Mutations in a nanobody designed against a DUF2188 domain-containing protein

Target, a DUF2188 domain-containing protein from Caulobacterales: MPTYRAYRLDADREFRSGVWIDARNDLDAVQRAEELCDPATPFVEVRKADRVIDEVDCEEVAEEKPSVSRSGSRGVA

Starting nanobody: QVQLQESGGGLVQAGGSLRLSCTTSGLTRSSRVLSWFRQAPGEEREFVGAILIRGSATDYADSVKGRFTISRDNAKNTFYLQMNSLKTEDTAVYYCAASSNIKNYNRDNADYWGQGTQVTVSS

The two are predicted to dock like this:
């Protein structure tokens, strides 16, 4: 499998940490990078070698997966 | 309402090129992947390639890698399939499809489908 690098970025898109990803292709790499999203990680940048493949907006990922509770979306938890 | 409309199919000689278009309307934020599939008579629908709807990452079936390229024009809400070095084996009805499932975009289970456009490659 080709190897990708996922960079966890802060709100200013500054580098925080990196994770290696083995993925079948660029789309699979983005899917696996979305799994790195969490409340402390607003963005994940996906690279193959030195080329940027895509940038995941983790707020958009959370909107697609509504099972993650948000304050104010269904009242008091 | 999500609508997908393919166009650009036709008759072309082997070795030739053709560009298909998929014009989209009504895509929601839940739509993640725009895929191309094809179906020859008597065969199951076959994955050709895919692109993130809001991104640039792509994937292609091995049988078309290096020959086919997916692109888009956001101003026209249109995705393209550029098909080069066409072979008689590429003869099929080509469909565009939109899926909310970024994991299984290459399966015949997309949420929305176009009507298809015929591509015929003569020898």
């Amino acid at each position: 499998m080709p190897t990708y690098r996922a960079y966890r970025l802060d709100a200013d898109r500054e580098f925080r940490s990196g994770v290696w990803i083995d993925a079948r292709n660029d789309l699979d790499a983005v899917q696996r990078a979305e799994e790195l999203c969490d409340p402390a990680t607003p963005f994940v940048e996906v690279r193959k070698a030195d080329r940027v493949i895509d940038e995941v907006d983790c707020e958009e990922v959370a909107e697609e997966k509504p099972s993650v509770s948000r304050s104010g979306s269904r009242g008091v938890a | 309402q999500v609508q997908l409309q393919e166009s650009g199919g036709g008759l072309v000689q082997a070795g030739g090129s053709l560009r298909l278009s998929c014009t989209t309307s009504g895509l929601t934020r839940s739509s993640r992947v725009l895929s191309w599939f094809r179906q020859a008579p008597g065969e199951e629908r076959e994955f050709v390639g895919a692109i993130l709807i809001r991104g640039s990452a792509t994937d292609y079936a091995d049988s078309v890698k290096g020959r086919f390229t997916i692109s888009r024009d956001n101003a026209k809400n249109t995705f393209y399939l550029q098909m080069n070095s066409l072979k008689t084996e590429d003869t099929a009805v080509y469909y565009c499809a939109a899926s909310s499932n970024i994991k299984n975009y290459n399966r015949d289970n997309a949420d929305y489908w176009g009507q298809g456009t015929q591509v015929t490659v003569s020898s």

The site on the target combines a helix bearing L27, V30, Q31 and E34, the preceding R24 to D26, a strand around D54, and an acidic helix spanning E59 to E64. At the start, binder L52, A57 and D59 in CDR2 and I102 and Y105 in CDR3 gather around target L27. In CDR1, R29 forms a salt bridge to target E63, and R32 to target E34 and E64. Numbering is sequential along each chain and follows no antibody scheme. All structures and binding effects are computed, not measured, and may be mistaken.

Per the model, L52K leaves binding about level with the starting design. The leucine lies against target L27 and V30, whereas the lysine leaves L27, keeps V30 and forms a salt bridge with target D54. The backbone of binder I102 also gains a hydrogen bond to target Q31. These polar gains may offset the lost hydrophobic contact. The starting design remains the running best.

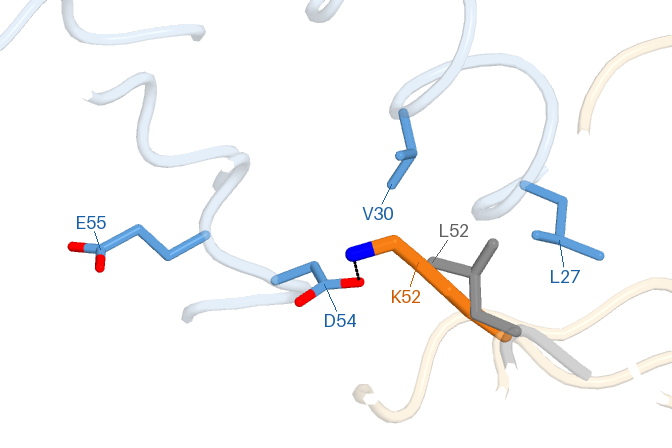
L52K beside target L27, V30, D54 and E55, with the old side chain gray, the new one orange and target residues blue. Each close-up shows one of several predicted models, with close polar atoms joined by dashes; the text counts only contacts that most of the models share.

Mutant Y105T is predicted to be a poorer binder. The tyrosine rests on target L27, and with threonine the nanobody cannot be placed reliably. A short, branched side chain probably cannot cover the leucine as the ring does.

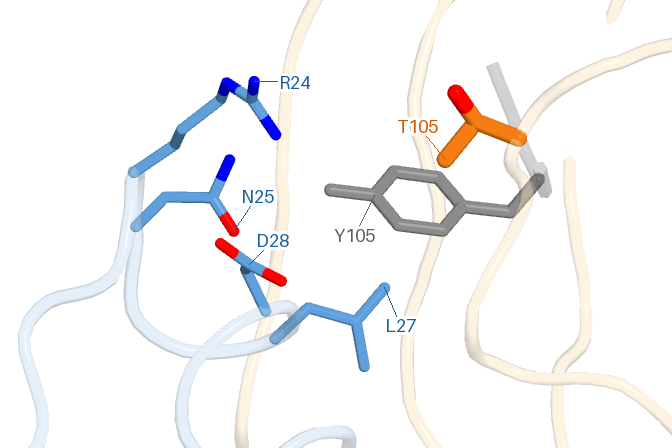
Y105T with target R24, N25, L27 and D28.

For L52F+G55L, the predicted direction of binding is steeply downward. Beforehand, binder L52 meets target L27 and V30, and binder G55 grazes target D54. The mutant has no dependable bound structure. Added bulk may crowd CDR2 against the target, although neither mutation can be blamed individually.

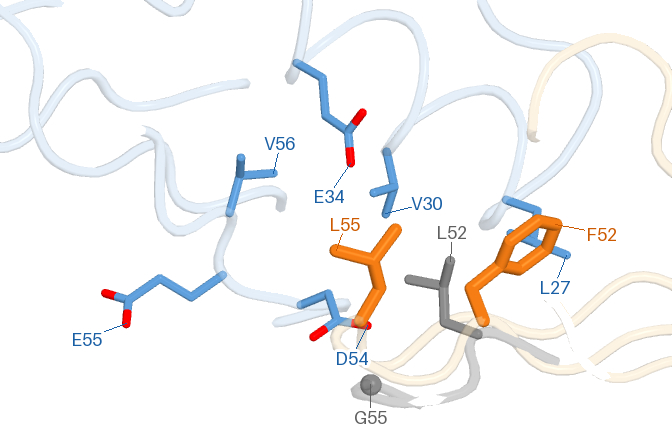
L52F+G55L overlaid on the earlier pose, near target L27, V30, D54 and E55.

With N101S+I102L in place, the target is expected to be engaged better than by the running best. Position 101 makes no lasting contact in either form. Position 102 keeps target Q31 and exchanges target L27 for V30. Leucine branches farther from the backbone than isoleucine and may fit this helix better, but its effect is not isolated. Both mutations are carried forward.

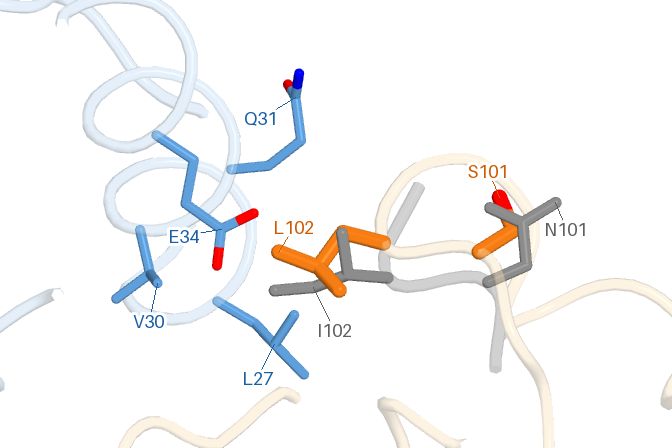
N101S+I102L with target L27, V30, Q31 and E34.

With S100D, predicted affinity falls. Neither residue holds a steady contact, so the effect appears indirect. Binder L102 gains contact with target E34, but binder R32 and V33 lose their packing against target E64 and L27, respectively. The backbone hydrogen bond from binder S56 to target D54 also disappears.

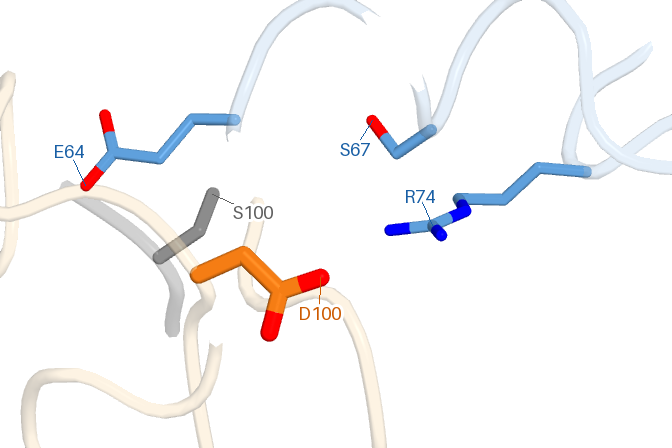
S100D with target E64, S67 and R74, the old binder overlaid on the new pose.

Once R29G+A57R+L102V+Y105L is made, the modelled interaction is severely undermined, and no credible complex emerges. The mutations remove the arginine that pairs with target E63, enlarge an alanine lying against target D26 and L27, and shrink side chains covering target L27, V30 and Q31. Any of these could contribute.

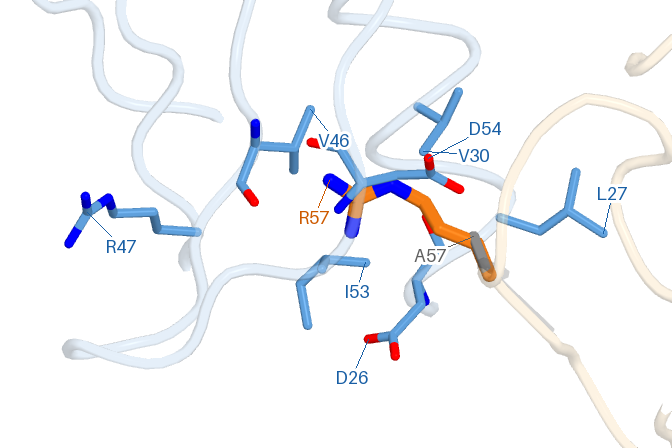
A57R overlaid on the earlier pose, near target D26, L27, I53 and D54.

According to the model, S56Y moves binding upward from the running best. The serine's hydrogen bond to the backbone of target I53 is lost, while the binder backbone keeps its bond to target D54. The tyrosine now lies against D54, suggesting that broader coverage of the strand outweighs the lost bond. S56Y is carried forward.

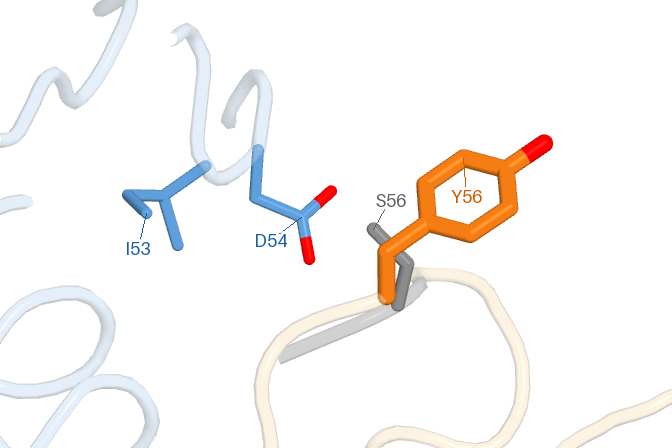
S56Y with target I53 and D54.

Mutant G55Y+A57L+D59E+K103F behaves in the model as a much weaker binder, with no well-defined placement. In the running best, binder G55, A57 and D59 sit by target D54, D26 and N25, respectively, and binder K103 leans on target Q31. Enlarging three CDR2 residues may prevent the loop's close approach, though the individual effects cannot be separated.

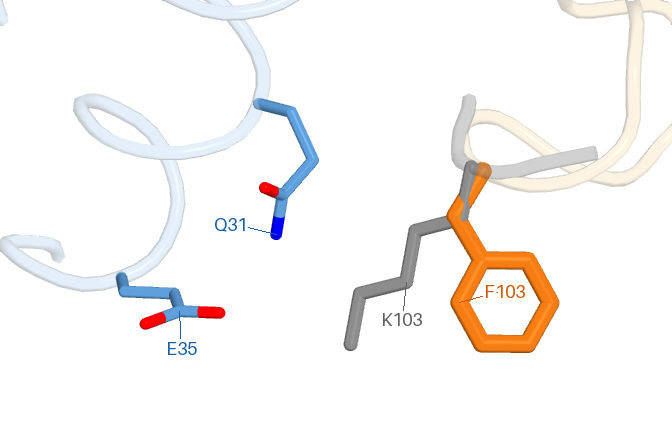
K103F overlaid on the earlier pose, with target Q31 and E35.

For R29S+A57R+T58E+D59Y, computed binding heads sharply downward, and the bound arrangement is unresolved. Serine cannot replace the salt bridge to target E63. The other mutations rebuild the segment that follows target N25 to L27, where binder T58 and target L27 share a main-chain hydrogen bond. Larger side chains plausibly disrupt this fit.

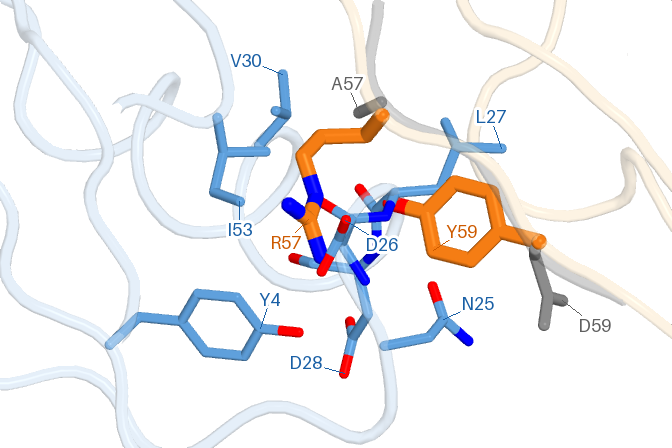
A57R+D59Y overlaid on the earlier pose, near target N25, D26, L27 and D28.

With S99R in place, predicted engagement of the target is worse than for the running best. Position 99 has no stable contact before or after. Binder L52 gains contact with target D54, but binder V33 leaves target L27, and target E64 loses both its packing with binder R32 and a salt bridge with binder R54. The arginine may act by shifting neighbouring loops.

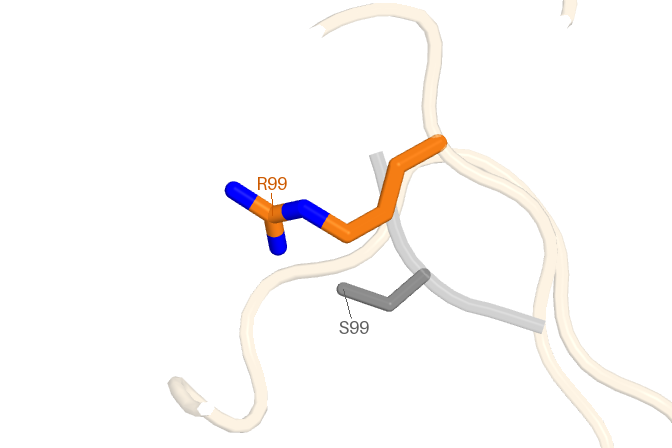
S99R, with no target residue near enough to draw.

With G55A, modelled affinity declines. The new methyl group presses on target D54, which glycine only brushes, and binder L52 also reaches that residue. Binder Y56 trades its backbone hydrogen bond to target D54 for a backbone bond and packing with target I53. The salt bridge from binder R54 to target E64 is lost, as is the contact of binder V33 with target L27. Even a methyl group seems enough to displace the loop.

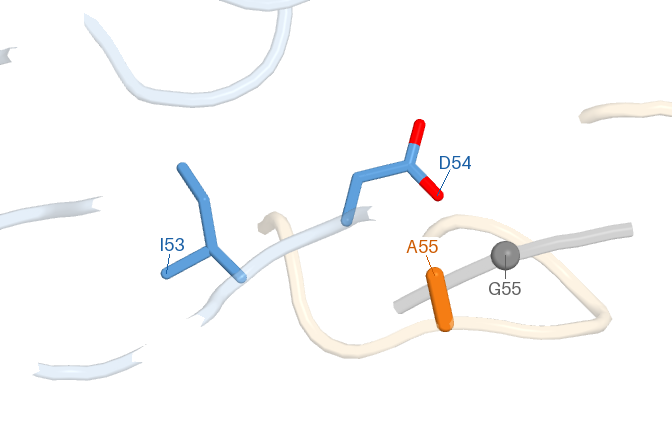
G55A with target I53 and D54.

Once L52K+S99R+S100D+N106R is made, the predicted interaction is strengthened. Binder K52 gives up target L27, retains V30, forms a salt bridge with target D54 and donates a hydrogen bond to the backbone of target E55. Of the binder positions previously out of steady contact, R99 stays so, D100 skims target E64, and R106 comes near the like charge of target R24. Binder L102 extends over target L27 and E34, and binder A57 packs against target D54. Meanwhile, binder V33, Y56 and K103 lose packing with target L27, D54 and Q31, respectively.

The lysine suits the acidic strand, yet on earlier backgrounds L52K alone is neutral, and S99R and S100D are each unfavourable. The gain may therefore depend on the combination, the background or N106R, which is not tested alone. All four mutations are carried forward.

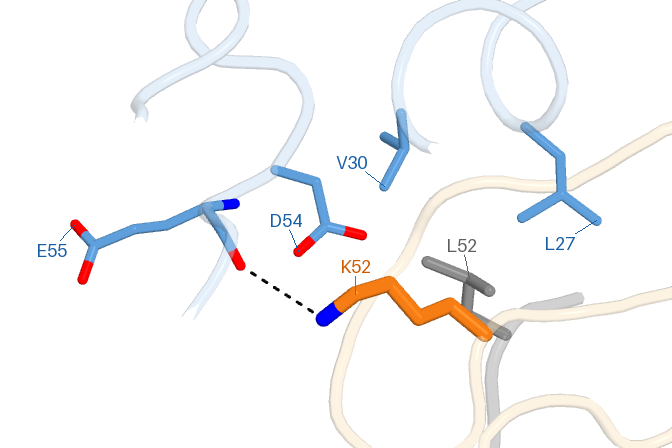
L52K within the combined mutant, with target L27, V30, D54 and E55.

Per the model, binding after S31N+Y105H moves downward. Position 31 has no persistent contact either way. Binder Y105 covers target L27 and hydrogen-bonds to target N25, whereas histidine makes only glancing contact with target R24, D28 and Q31. Binder R29 gains contact with target E60. Loss of the tyrosine is the likelier cause, in keeping with Y105T.

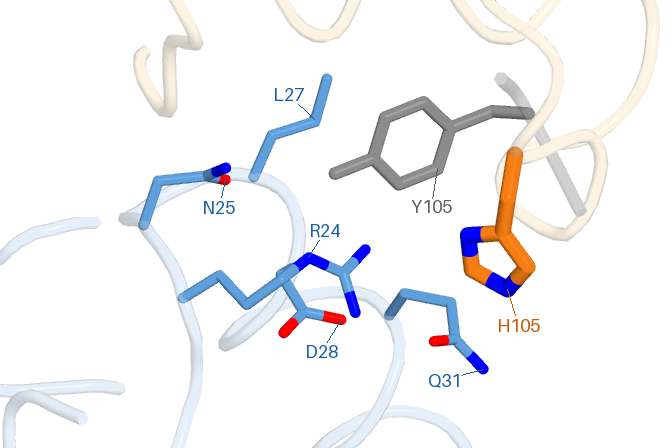
Y105H with target R24, N25, L27, D28 and Q31.

Mutant D108N is predicted to bind about as well as the running best. Neither side chain engages the target steadily, so removing this negative charge appears to matter little despite the acidic site. The mutation is not retained.

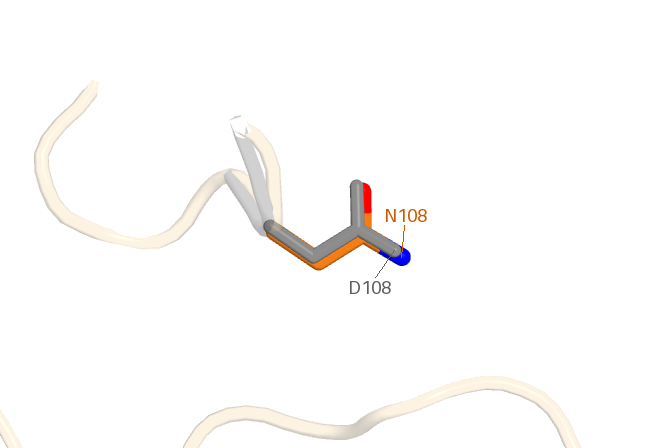
D108N, the old binder overlaid on the new pose, with no target residue near enough to draw.

For T58R+L102F, the expected change in binding is strongly downward. Binder R58 loses the main-chain hydrogen bond to target L27 and only skirts target N25 to L27. Binder F102 covers the same target residues as leucine: L27, V30, Q31 and E34. Binder K52 loses its salt bridge to target D54, while binder R29 gains bridges to target D57 and E59. This suggests that CDR2 is unseated, though either mutation could be responsible.

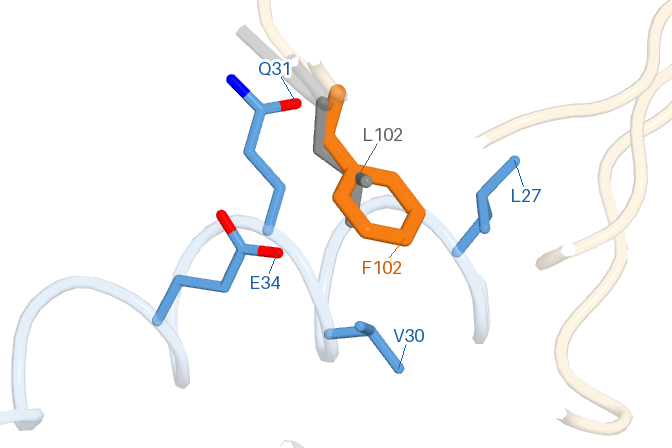
L102F with target L27, V30, Q31 and E34.

With G55V in place, the model has the target engaged far worse than by the running best, and gives no trustworthy bound structure. Glycine sits just at the edge of target D54. Since valine costs more than alanine did earlier, the loop probably lacks room here or needs a backbone shape that glycine adopts most easily.

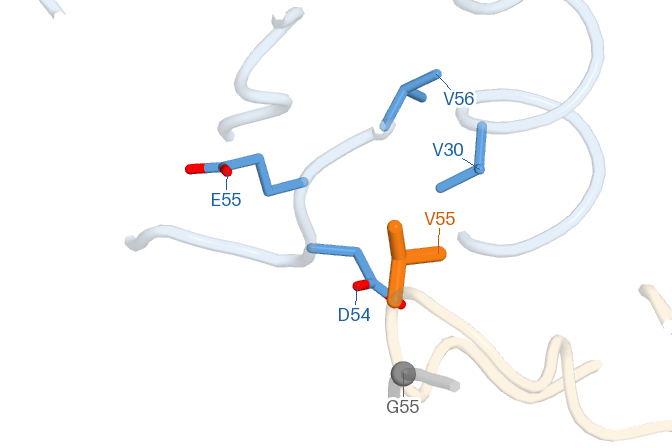
G55V overlaid on the earlier pose, with target V30, D54, E55 and V56.

With D59E+D100K, computed affinity falls steeply. Binder E59 keeps the aspartate's contacts with target N25 and L27, and position 100 still only grazes target E64. Binder T58 loses its main-chain bond to target L27, although binder R29 gains contacts with target D57 and E60, and binder Y105 a hydrogen bond to target D28. The longer glutamate may displace the adjacent backbone, but the contacts do not fully explain so large a drop.

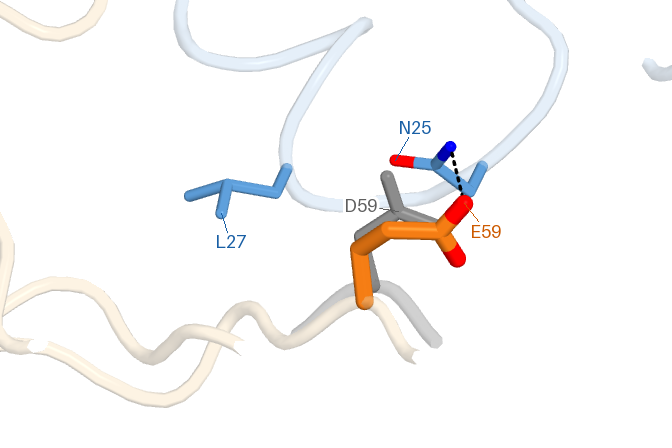
D59E with target N25 and L27.

Once G55S+T58E is made, the predicted interaction is greatly weakened, leaving the nanobody's position uncertain. Serine adds a side chain beside target D54, and glutamate puts a negative charge on the residue whose backbone bonds to target L27, between the target's D26 and D28. Crowding and repulsion are both plausible, and neither is isolated.

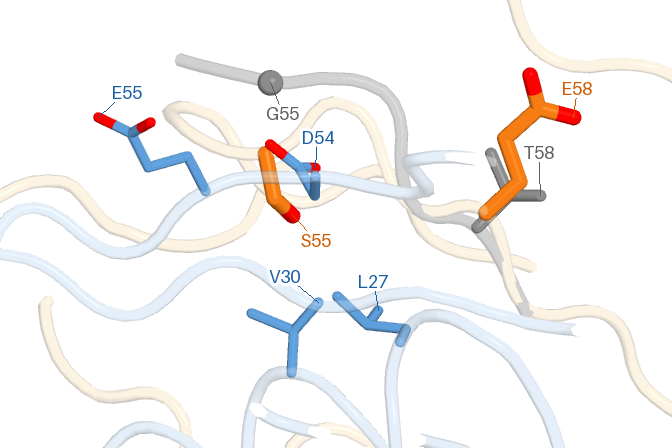
G55S+T58E overlaid on the earlier pose, with target L27, V30, D54 and E55.

The overall best design carries L52K+S56Y+S99R+S100D+N101S+I102L+N106R. It is predicted to bind far better than the start, with moderate confidence in the modelled interface.

Final nanobody: QVQLQESGGGLVQAGGSLRLSCTTSGLTRSSRVLSWFRQAPGEEREFVGAIKIRGYATDYADSVKGRFTISRDNAKNTFYLQMNSLKTEDTAVYYCAARDSLKNYRRDNADYWGQGTQVTVSS

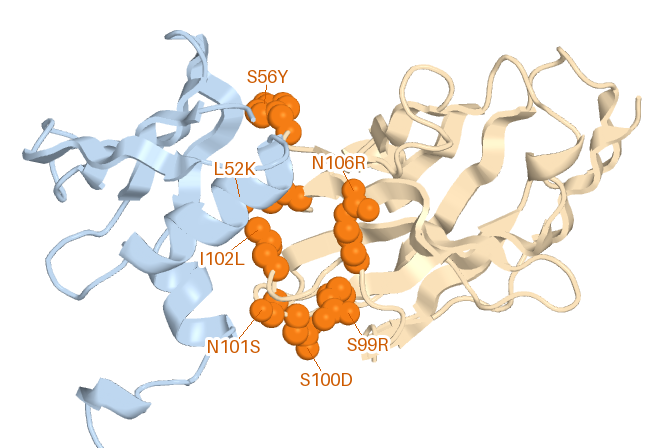
The final complex, with the target pale blue, the binder pale orange and side chains that differ from the start shown as orange spheres.

The predictions favor a binder that covers the target helix around L27 and V30 while holding CDR2 close enough for backbone hydrogen bonds to target L27 and D54. Leucine at binder position 102 and tyrosine at 105 supply the cover. In CDR2, the favored pattern is glycine at 55, tyrosine at 56 and the compact A57, T58 and D59, although the evidence for those last three comes only from combined mutants. Basic side chains meet the acidic surface: binder R29 pairs with target E63, binder R32 with target E34 and E64, binder R54 with target E60, and binder K52, adopted only in combination, with target D54.

The predictions disfavor replacing binder G55, putting smaller residues in place of Y105, and combinations that enlarge positions 57 to 59. They also give no support to simply making the binder more positive at positions that do not contact the target.